Student: The target is a VapC family toxin from a type II toxin-antitoxin system of Methanomicrobium sp.: MIIFDTNFLIDLTSRNKKVHERALKKYIELSTSGEILSTTFVSILELYKGAYRLTNTKAAIDLIYWITDLFVVIDFSDKYYDAYGQLSAQLKKIGLPVGKFDELIIAMAIINEAKIVTNDEGFQKVHRLNTYRNLELMTY

The starting binder is a nanobody, numbered sequentially rather than by an antibody scheme: DVQLVESGGGLVQPGGSLRLSCAASESDLSMDTMAWYRQGPGEQRELVAVIDDDREPYYADSVKGRFTISRDNAKNMVYLLMSNLRPEDTAVYYCNRMGYYPWGQGTQVTVSS

Modelled complex:
């Protein structure tokens, strides 16, 4: 299972040709892997939040529909509670804050034993922790 | 909005061939990254083939060596030539400009065993 983070999905649907092509190249590469291409409900919420901040809200929501047609959306479940709590508390103790949404995406990836596609430095810092070294990350 | 119309689907026996066509109304596709996707009943849409403006086409491993994507910029058309068809190729096939919604209605390909 592969989880694409929010910024990847934004880049994949971007009108900026260079940004779009970089994300598209990674998307095409991974489409052959035989793995399930996924995102989280967290990323979909972030995309909807962003869409309602734009002048052309309809066009932004149409791109979200395009995403949900191509990616399995991993939904909320009580199996993430304990993993999220442990991760969030540990990051706070060591002074390594990541965004609350990013913490939840990481917790969901851990539970699903998923690989994460991200360029976010916060995810890289979590991956360097001994407890989370098994978390597989791919940049694009 | 670009409206894409897929055609050329049908019922075919295993080992048969079909050529799918993709036409755009009122838009020039020649500079776009174009793709074919397919979707079986209750399944997620999957990428089948991609054609960029001047790069080697990409194919999913399940169709590599059997399917060929091409474009004719003079006719503003994209094609998918499907050879050696198998029952697992049964799906609705969609043409798409990468990152654009809505999808077309698609064209049904049915490979009967």

Where do they meet?

Tutor: On a mostly helical face. The binder's framework and CDR2 cover target Tyr27, Ile28 and Leu70, while CDR3 reaches target Leu24, Tyr65 and Trp66. All structures and outcomes here are computed, with no laboratory measurement behind them. Each mutant is made from, and compared with, the template, our best binder so far.

Student: Gly99 in CDR3 only grazes target Leu63 and Trp66. Does G99T weaken binding?

Tutor: No, predicted binding is about unchanged. Threonine rests against target Thr13 and Trp66, but binder Thr33 loses target Leu24, perhaps offsetting that. The template stays.

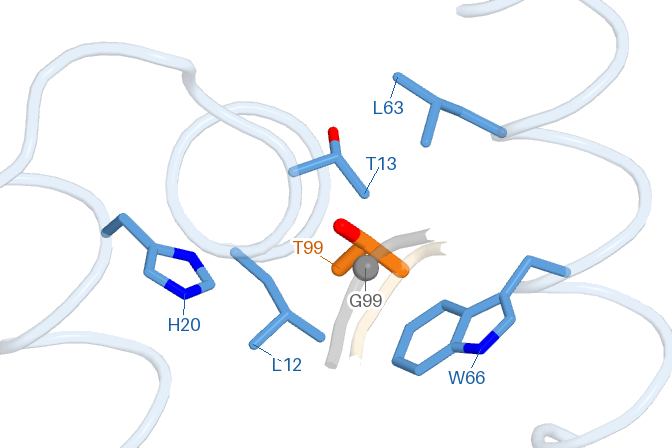
G99T near target Thr13, Leu63 and Trp66, with the old side chain gray, the new one orange and target residues blue. These views use one predicted model apiece and draw its polar contacts as dashes; the discussion ignores those that don't recur across predictions.

Student: Tyr58 in CDR2 lies against target Ile28. Does Y58F hurt or help?

Tutor: Neither, in the prediction, so it is not adopted. Phenylalanine keeps that contact and adds target Thr32, suggesting the hydroxyl matters little in this template.

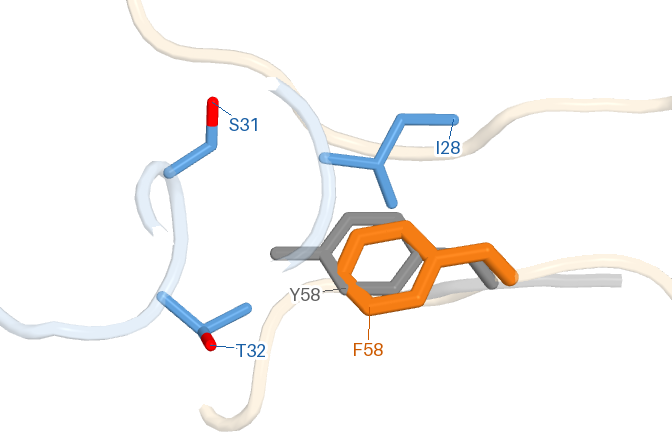
Y58F beside target Ile28, Ser31 and Thr32.

Student: Assume Y58F and G99I together, at those same two spots. Is binding predicted to drop?

Tutor: No, it stays level, and the template remains. Isoleucine reaches target Leu12, Thr13, His20, Leu24 and Trp66, but other contacts go, including binder Tyr37's hydrogen bond to target Tyr27. Gains and losses may cancel.

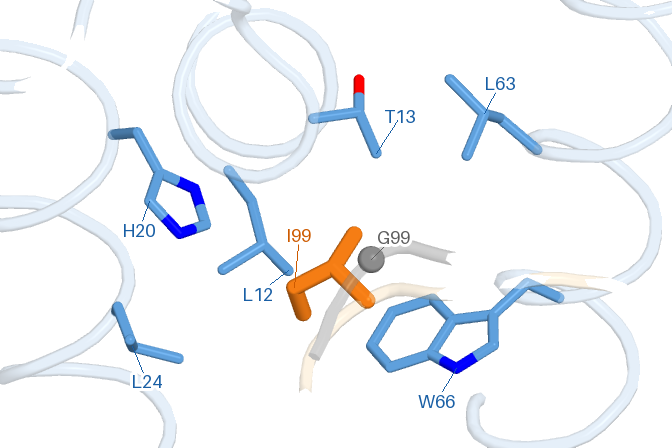
G99I among target Leu12, Thr13, His20, Leu24 and Trp66.

Student: Evaluate Y58F with Y59E, where CDR2's Tyr59 just brushes target Thr32: better, worse or equivalent?

Tutor: Equivalent, as modelled, so neither is kept. Glutamate finds no steady partner, and binder Tyr100 gains a hydrogen bond to target Arg15 without evident benefit.

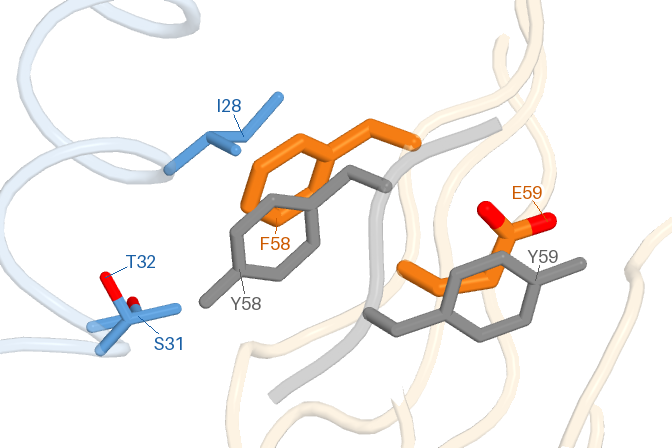
Y58F and Y59E near target Ile28, Ser31 and Thr32.

Student: Asn96 in CDR3 hydrogen-bonds to target Trp66. Does N96A, with G99I at the glycine near Trp66, leave binding unchanged?

Tutor: No, predicted binding goes down, and we discard the pair. Alanine cannot make that bond, and isoleucine now touches only target His20. Since G99I was tolerated earlier, N96A is the likelier cause, though it is not isolated.

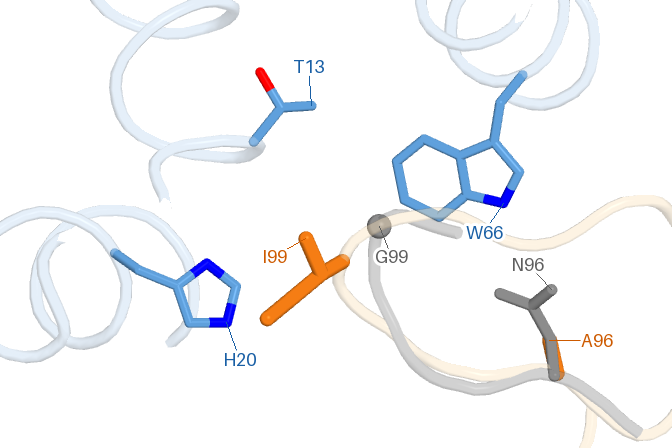
G99I and N96A near target Thr13, His20 and Trp66.

Student: Ser30 in CDR1 has no steady contact. Is S30W, with Y58F beside target Ile28, expected to keep, gain or lose binding?

Tutor: Likely to keep it, so the template stands. Phenylalanine still meets target Ile28, while tryptophan finds no partner. Bulk seems of little use where it misses the target.

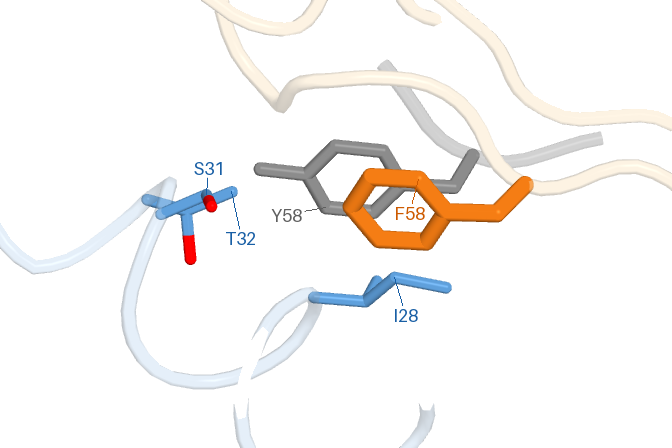
Y58F next to target Ile28, Ser31 and Thr32.

Student: Tyr58 covers target Ile28, and CDR3's Tyr100 skims target Trp66. Do Y58R and Y100N make a weaker binder?

Tutor: Yes, far weaker by prediction, and both are dropped. No reliable binding arrangement emerges, so there are no contacts to read. Putting a charge against a hydrophobic patch could be costly, but so could losing Tyr100's ring.

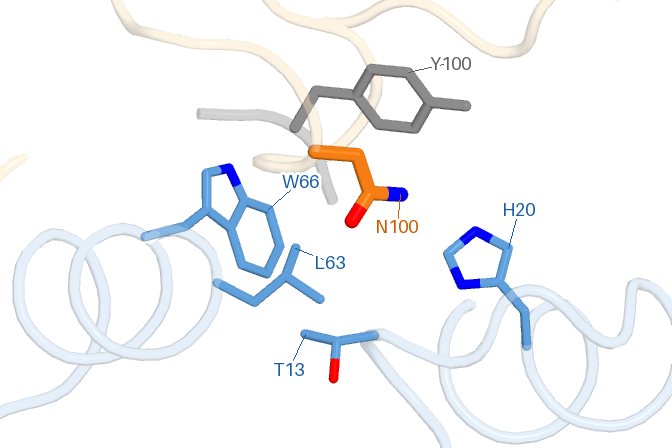
Y100N overlaid on the template's pose, near target Thr13, His20, Leu63 and Trp66.

Student: Arg55 in CDR2 has no steady contact, and Met98 in CDR3 sits on target Leu24 and Tyr27. Do R55G and M98W hurt or help?

Tutor: They help the predicted binding, and this becomes the template. Tryptophan nestles among target Leu12, His20, Leu24, Tyr27 and Trp66, and hydrogen-bonds to Leu12's backbone. Its broad ring and NH donor plausibly suit this largely hydrophobic pocket. Gly55 makes no steady contact, but could contribute by changing its loop.

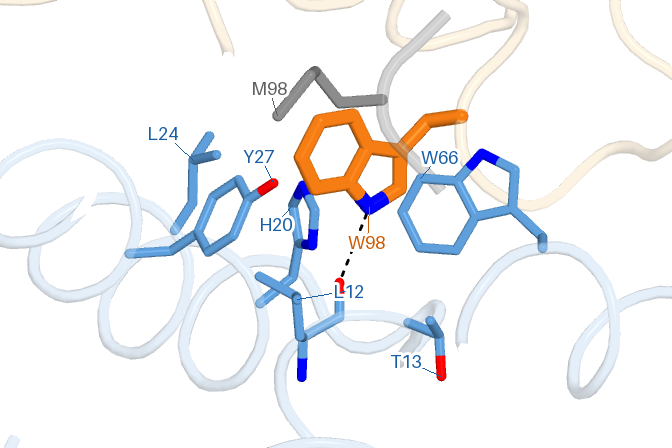
M98W among target Leu12, His20, Leu24, Tyr27 and Trp66.

Student: Trp98 fills that pocket, and CDR3's Tyr101 leans on target Asp62 and Tyr65. Assuming W98L and Y101N, is binding predicted to drop?

Tutor: Yes, sharply, so the template holds. The model cannot place this mutant with confidence. Leucine is smaller and has no side-chain donor, which may leave the pocket poorly served, but Y101N could share the blame.

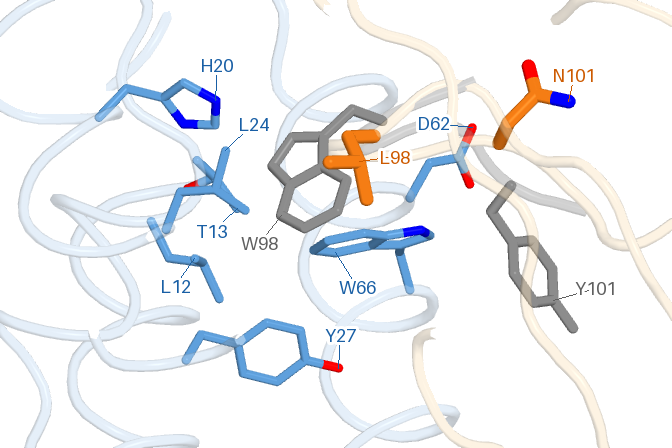
W98L and Y101N overlaid on the template's pose, near target Leu12, Tyr27, Asp62 and Trp66.

Student: Glu56 in CDR2 has no steady partner. Is E56K better, worse or equivalent?

Tutor: A better predicted binder, and the new template. Lysine forms a salt bridge with target Glu21. Swapping a negative charge for a positive one there apparently outweighs the closeness of target Lys25.

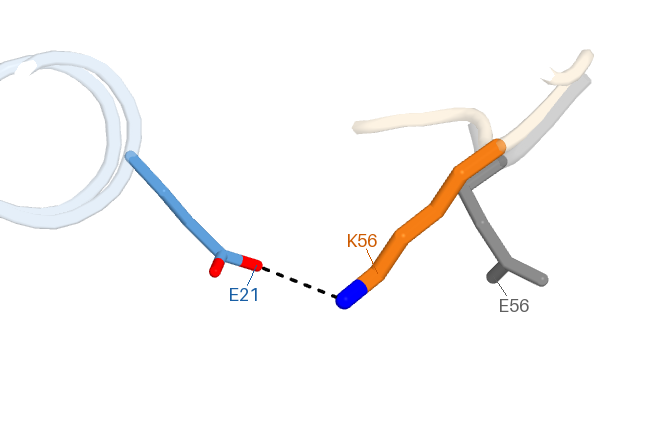
E56K beside target Glu21.

Student: Leu29 in CDR1 makes no steady contact. Does L29I leave binding unchanged?

Tutor: Yes, essentially, in the model. Isoleucine also stays clear of the target, and we keep leucine.

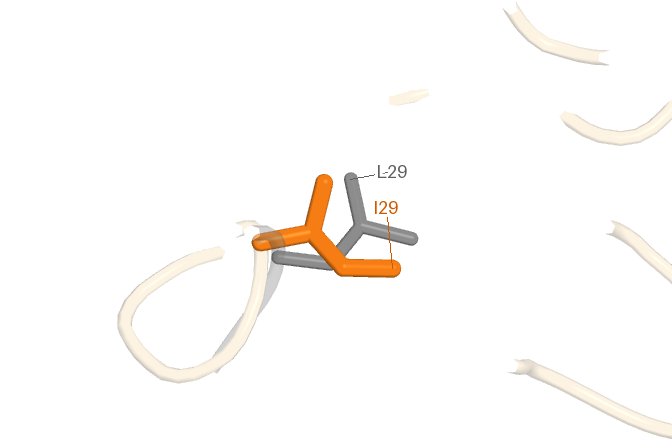
L29I, with no target residue close enough to draw.

Student: Asp53 in CDR2 now forms a salt bridge with target Lys17, and Gly99 still grazes target Leu63 and Trp66. Should D53N with G99D keep, gain or lose binding?

Tutor: It is predicted to lose a great deal, and is set aside. Asn53 loses the bridge. Asp99 pairs with target Arg15, but also presses against Thr13, Leu63 and Trp66, perhaps an awkward setting for a charge. Binder Lys56 and Tyr58 lose their bonds to target Glu21, and Tyr37 its bond to target Tyr27, so the disturbance spreads.

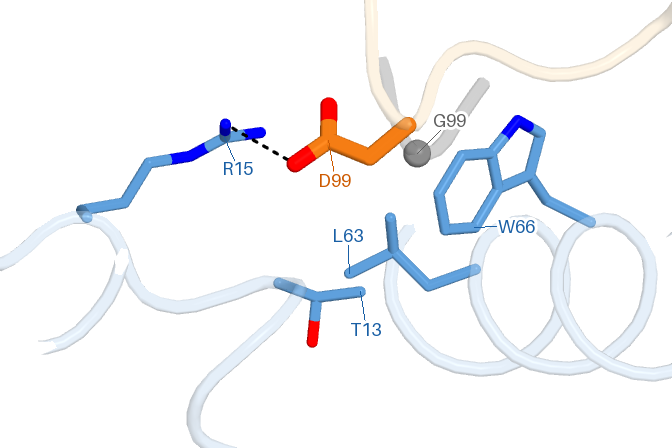
G99D near target Thr13, Arg15, Leu63 and Trp66.

Student: CDR2's Asp54 also pairs with target Lys17. Does D54G, with G99K at that same glycine, weaken binding?

Tutor: Yes, the prediction is weaker, and the template stays. Gly54 gives up the salt bridge. Lys99 hydrogen-bonds to target Thr13's backbone but sits near the like charge of target Arg15. Either change could be responsible.

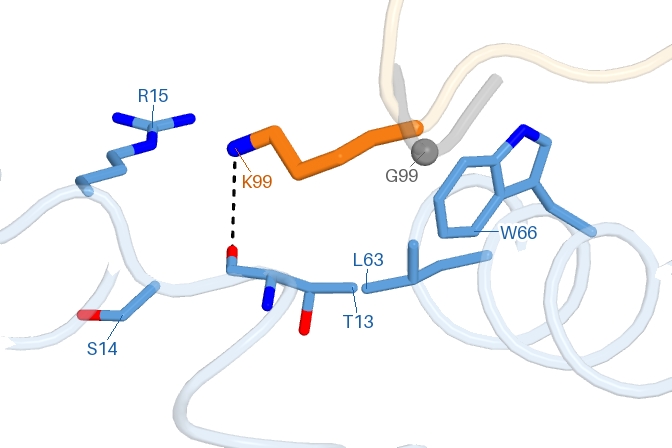
G99K near target Thr13, Arg15, Leu63 and Trp66.

Student: Lys56 pairs with target Glu21, and Tyr101 touches target Asp62, Tyr65 and Asp69. Do K56Y and Y101F hurt or help?

Tutor: They hurt, as computed, so neither is retained. Phe101 preserves those contacts, while Tyr56 has no steady partner. That points to the lost salt bridge, in agreement with E56K.

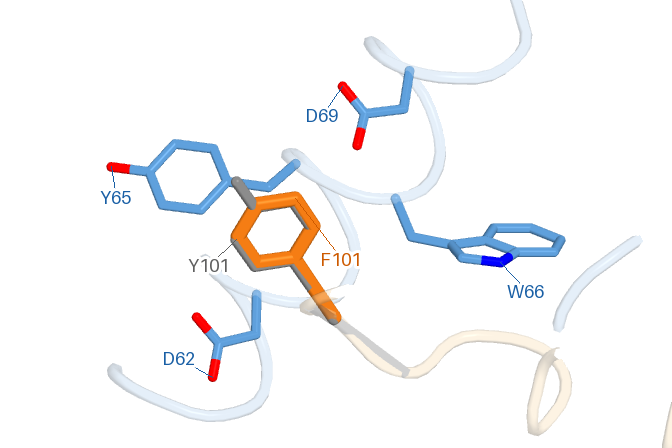
Y101F beside target Asp62, Tyr65, Trp66 and Asp69.

Student: Assume D53L and Y101S, replacing the aspartate paired with target Lys17 and the tyrosine against target Asp62, Tyr65 and Asp69. Is binding predicted to drop?

Tutor: No, it is predicted to rise, making this the template. Leu53 has no steady contact and Ser101 keeps only target Tyr65, so local contacts do not explain it. Elsewhere, binder Gln44 gains target Leu37, and binder Glu46 gains target Ser31 and Thr32. The framework may settle differently, but neither mutation can be credited alone. Evidently Asp53's salt bridge is dispensable here.

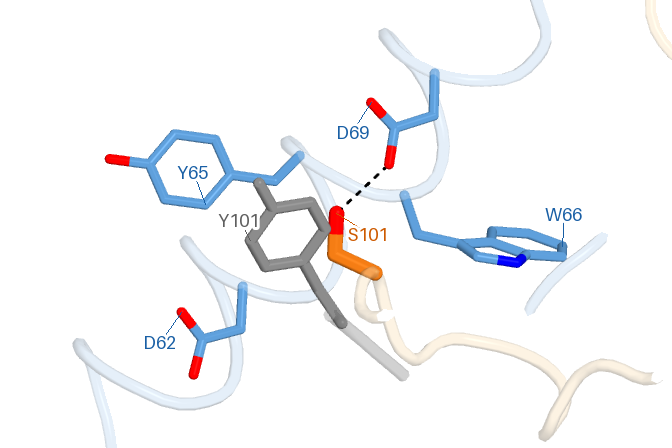
Y101S beside target Asp62, Tyr65, Trp66 and Asp69.

Student: Asn96 hydrogen-bonds to target Trp66, which neighbouring Arg97 hardly touches. Evaluate N96T with R97F.

Tutor: A much worse predicted binder, so the template remains. Threonine keeps the bond and phenylalanine still only skims target Trp66. The new framework contacts of Gln44 and Glu46 vanish, though others appear. A change in CDR3's shape is possible, but the contacts give no clear explanation.

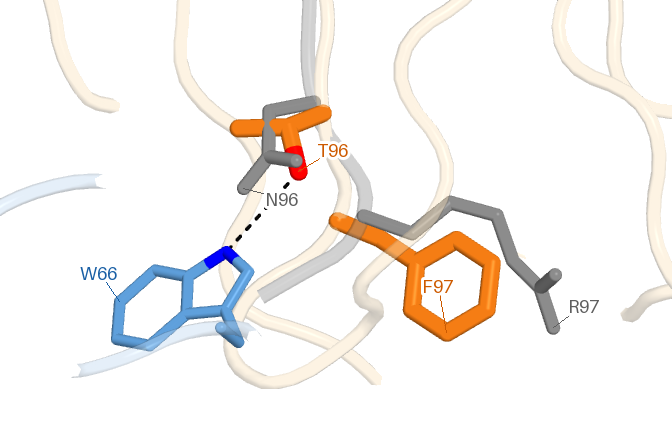
N96T and R97F near target Trp66.

Student: Trp98 occupies its pocket, and Ser101 touches target Tyr65. Do W98F and S101Y leave binding unchanged?

Tutor: No, modelled binding goes down, and both are dropped. Phenylalanine loses target His20 and the hydrogen bond to target Leu12. Tyr101 regains target Asp62, while those Gln44 and Glu46 contacts again disappear. A poorer pocket fit and the returning bulk at 101 may both matter.

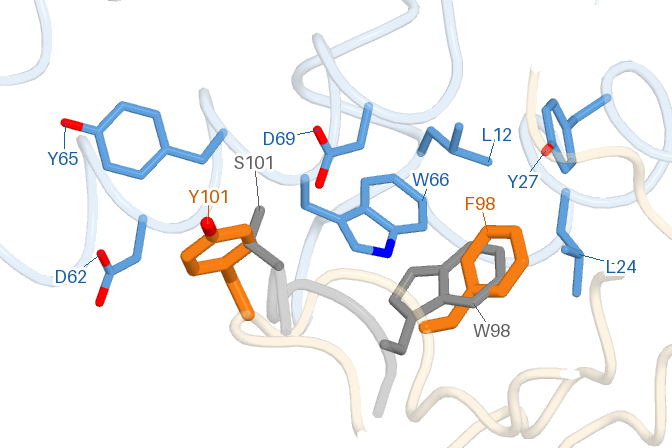
W98F and S101Y near target Leu12, Tyr27, Asp62, Tyr65 and Trp66.

Student: Which design is best overall?

Tutor: The one carrying D53L, R55G, E56K, M98W and Y101S, predicted to bind far better than the start, with a confidently modelled interface: DVQLVESGGGLVQPGGSLRLSCAASESDLSMDTMAWYRQGPGEQRELVAVIDLDGKPYYADSVKGRFTISRDNAKNMVYLLMSNLRPEDTAVYYCNRWGYSPWGQGTQVTVSS

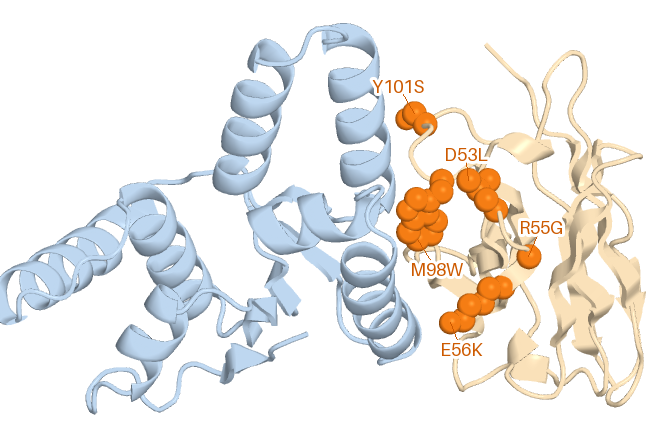
The final complex, target pale blue and binder pale orange, with side chains that differ from the start as orange spheres.

Student: What does this target want from a binder?

Tutor: The predictions favor tryptophan at 98, filling the pocket of target Leu12, His20, Leu24, Tyr27 and Trp66 and bonding to the backbone. They favor complementary charges in CDR2, with Lys56 facing target Glu21 and Asp54 facing target Lys17, although only Lys56 is tested alone. An aromatic ring suits 58, Asn96 supplies a hydrogen bond to target Trp66, and small serine works at 101 alongside Leu53. The framework completes the interface, with Tyr37, Gln44 and Trp103 bonding to target Tyr27, the Leu37 and Leu70 backbone, and Asp69 respectively, and Leu47 covering target Tyr27 and Ile28.

They argue against removing the positive charge at 56 and, on the weaker evidence of paired mutations, against shrinking Trp98, charging 58 or 99, or altering Asn96, Arg97 or Tyr100. Extra contacts from uncharged residues at 99, and the changes tried in CDR1, bring no predicted gain.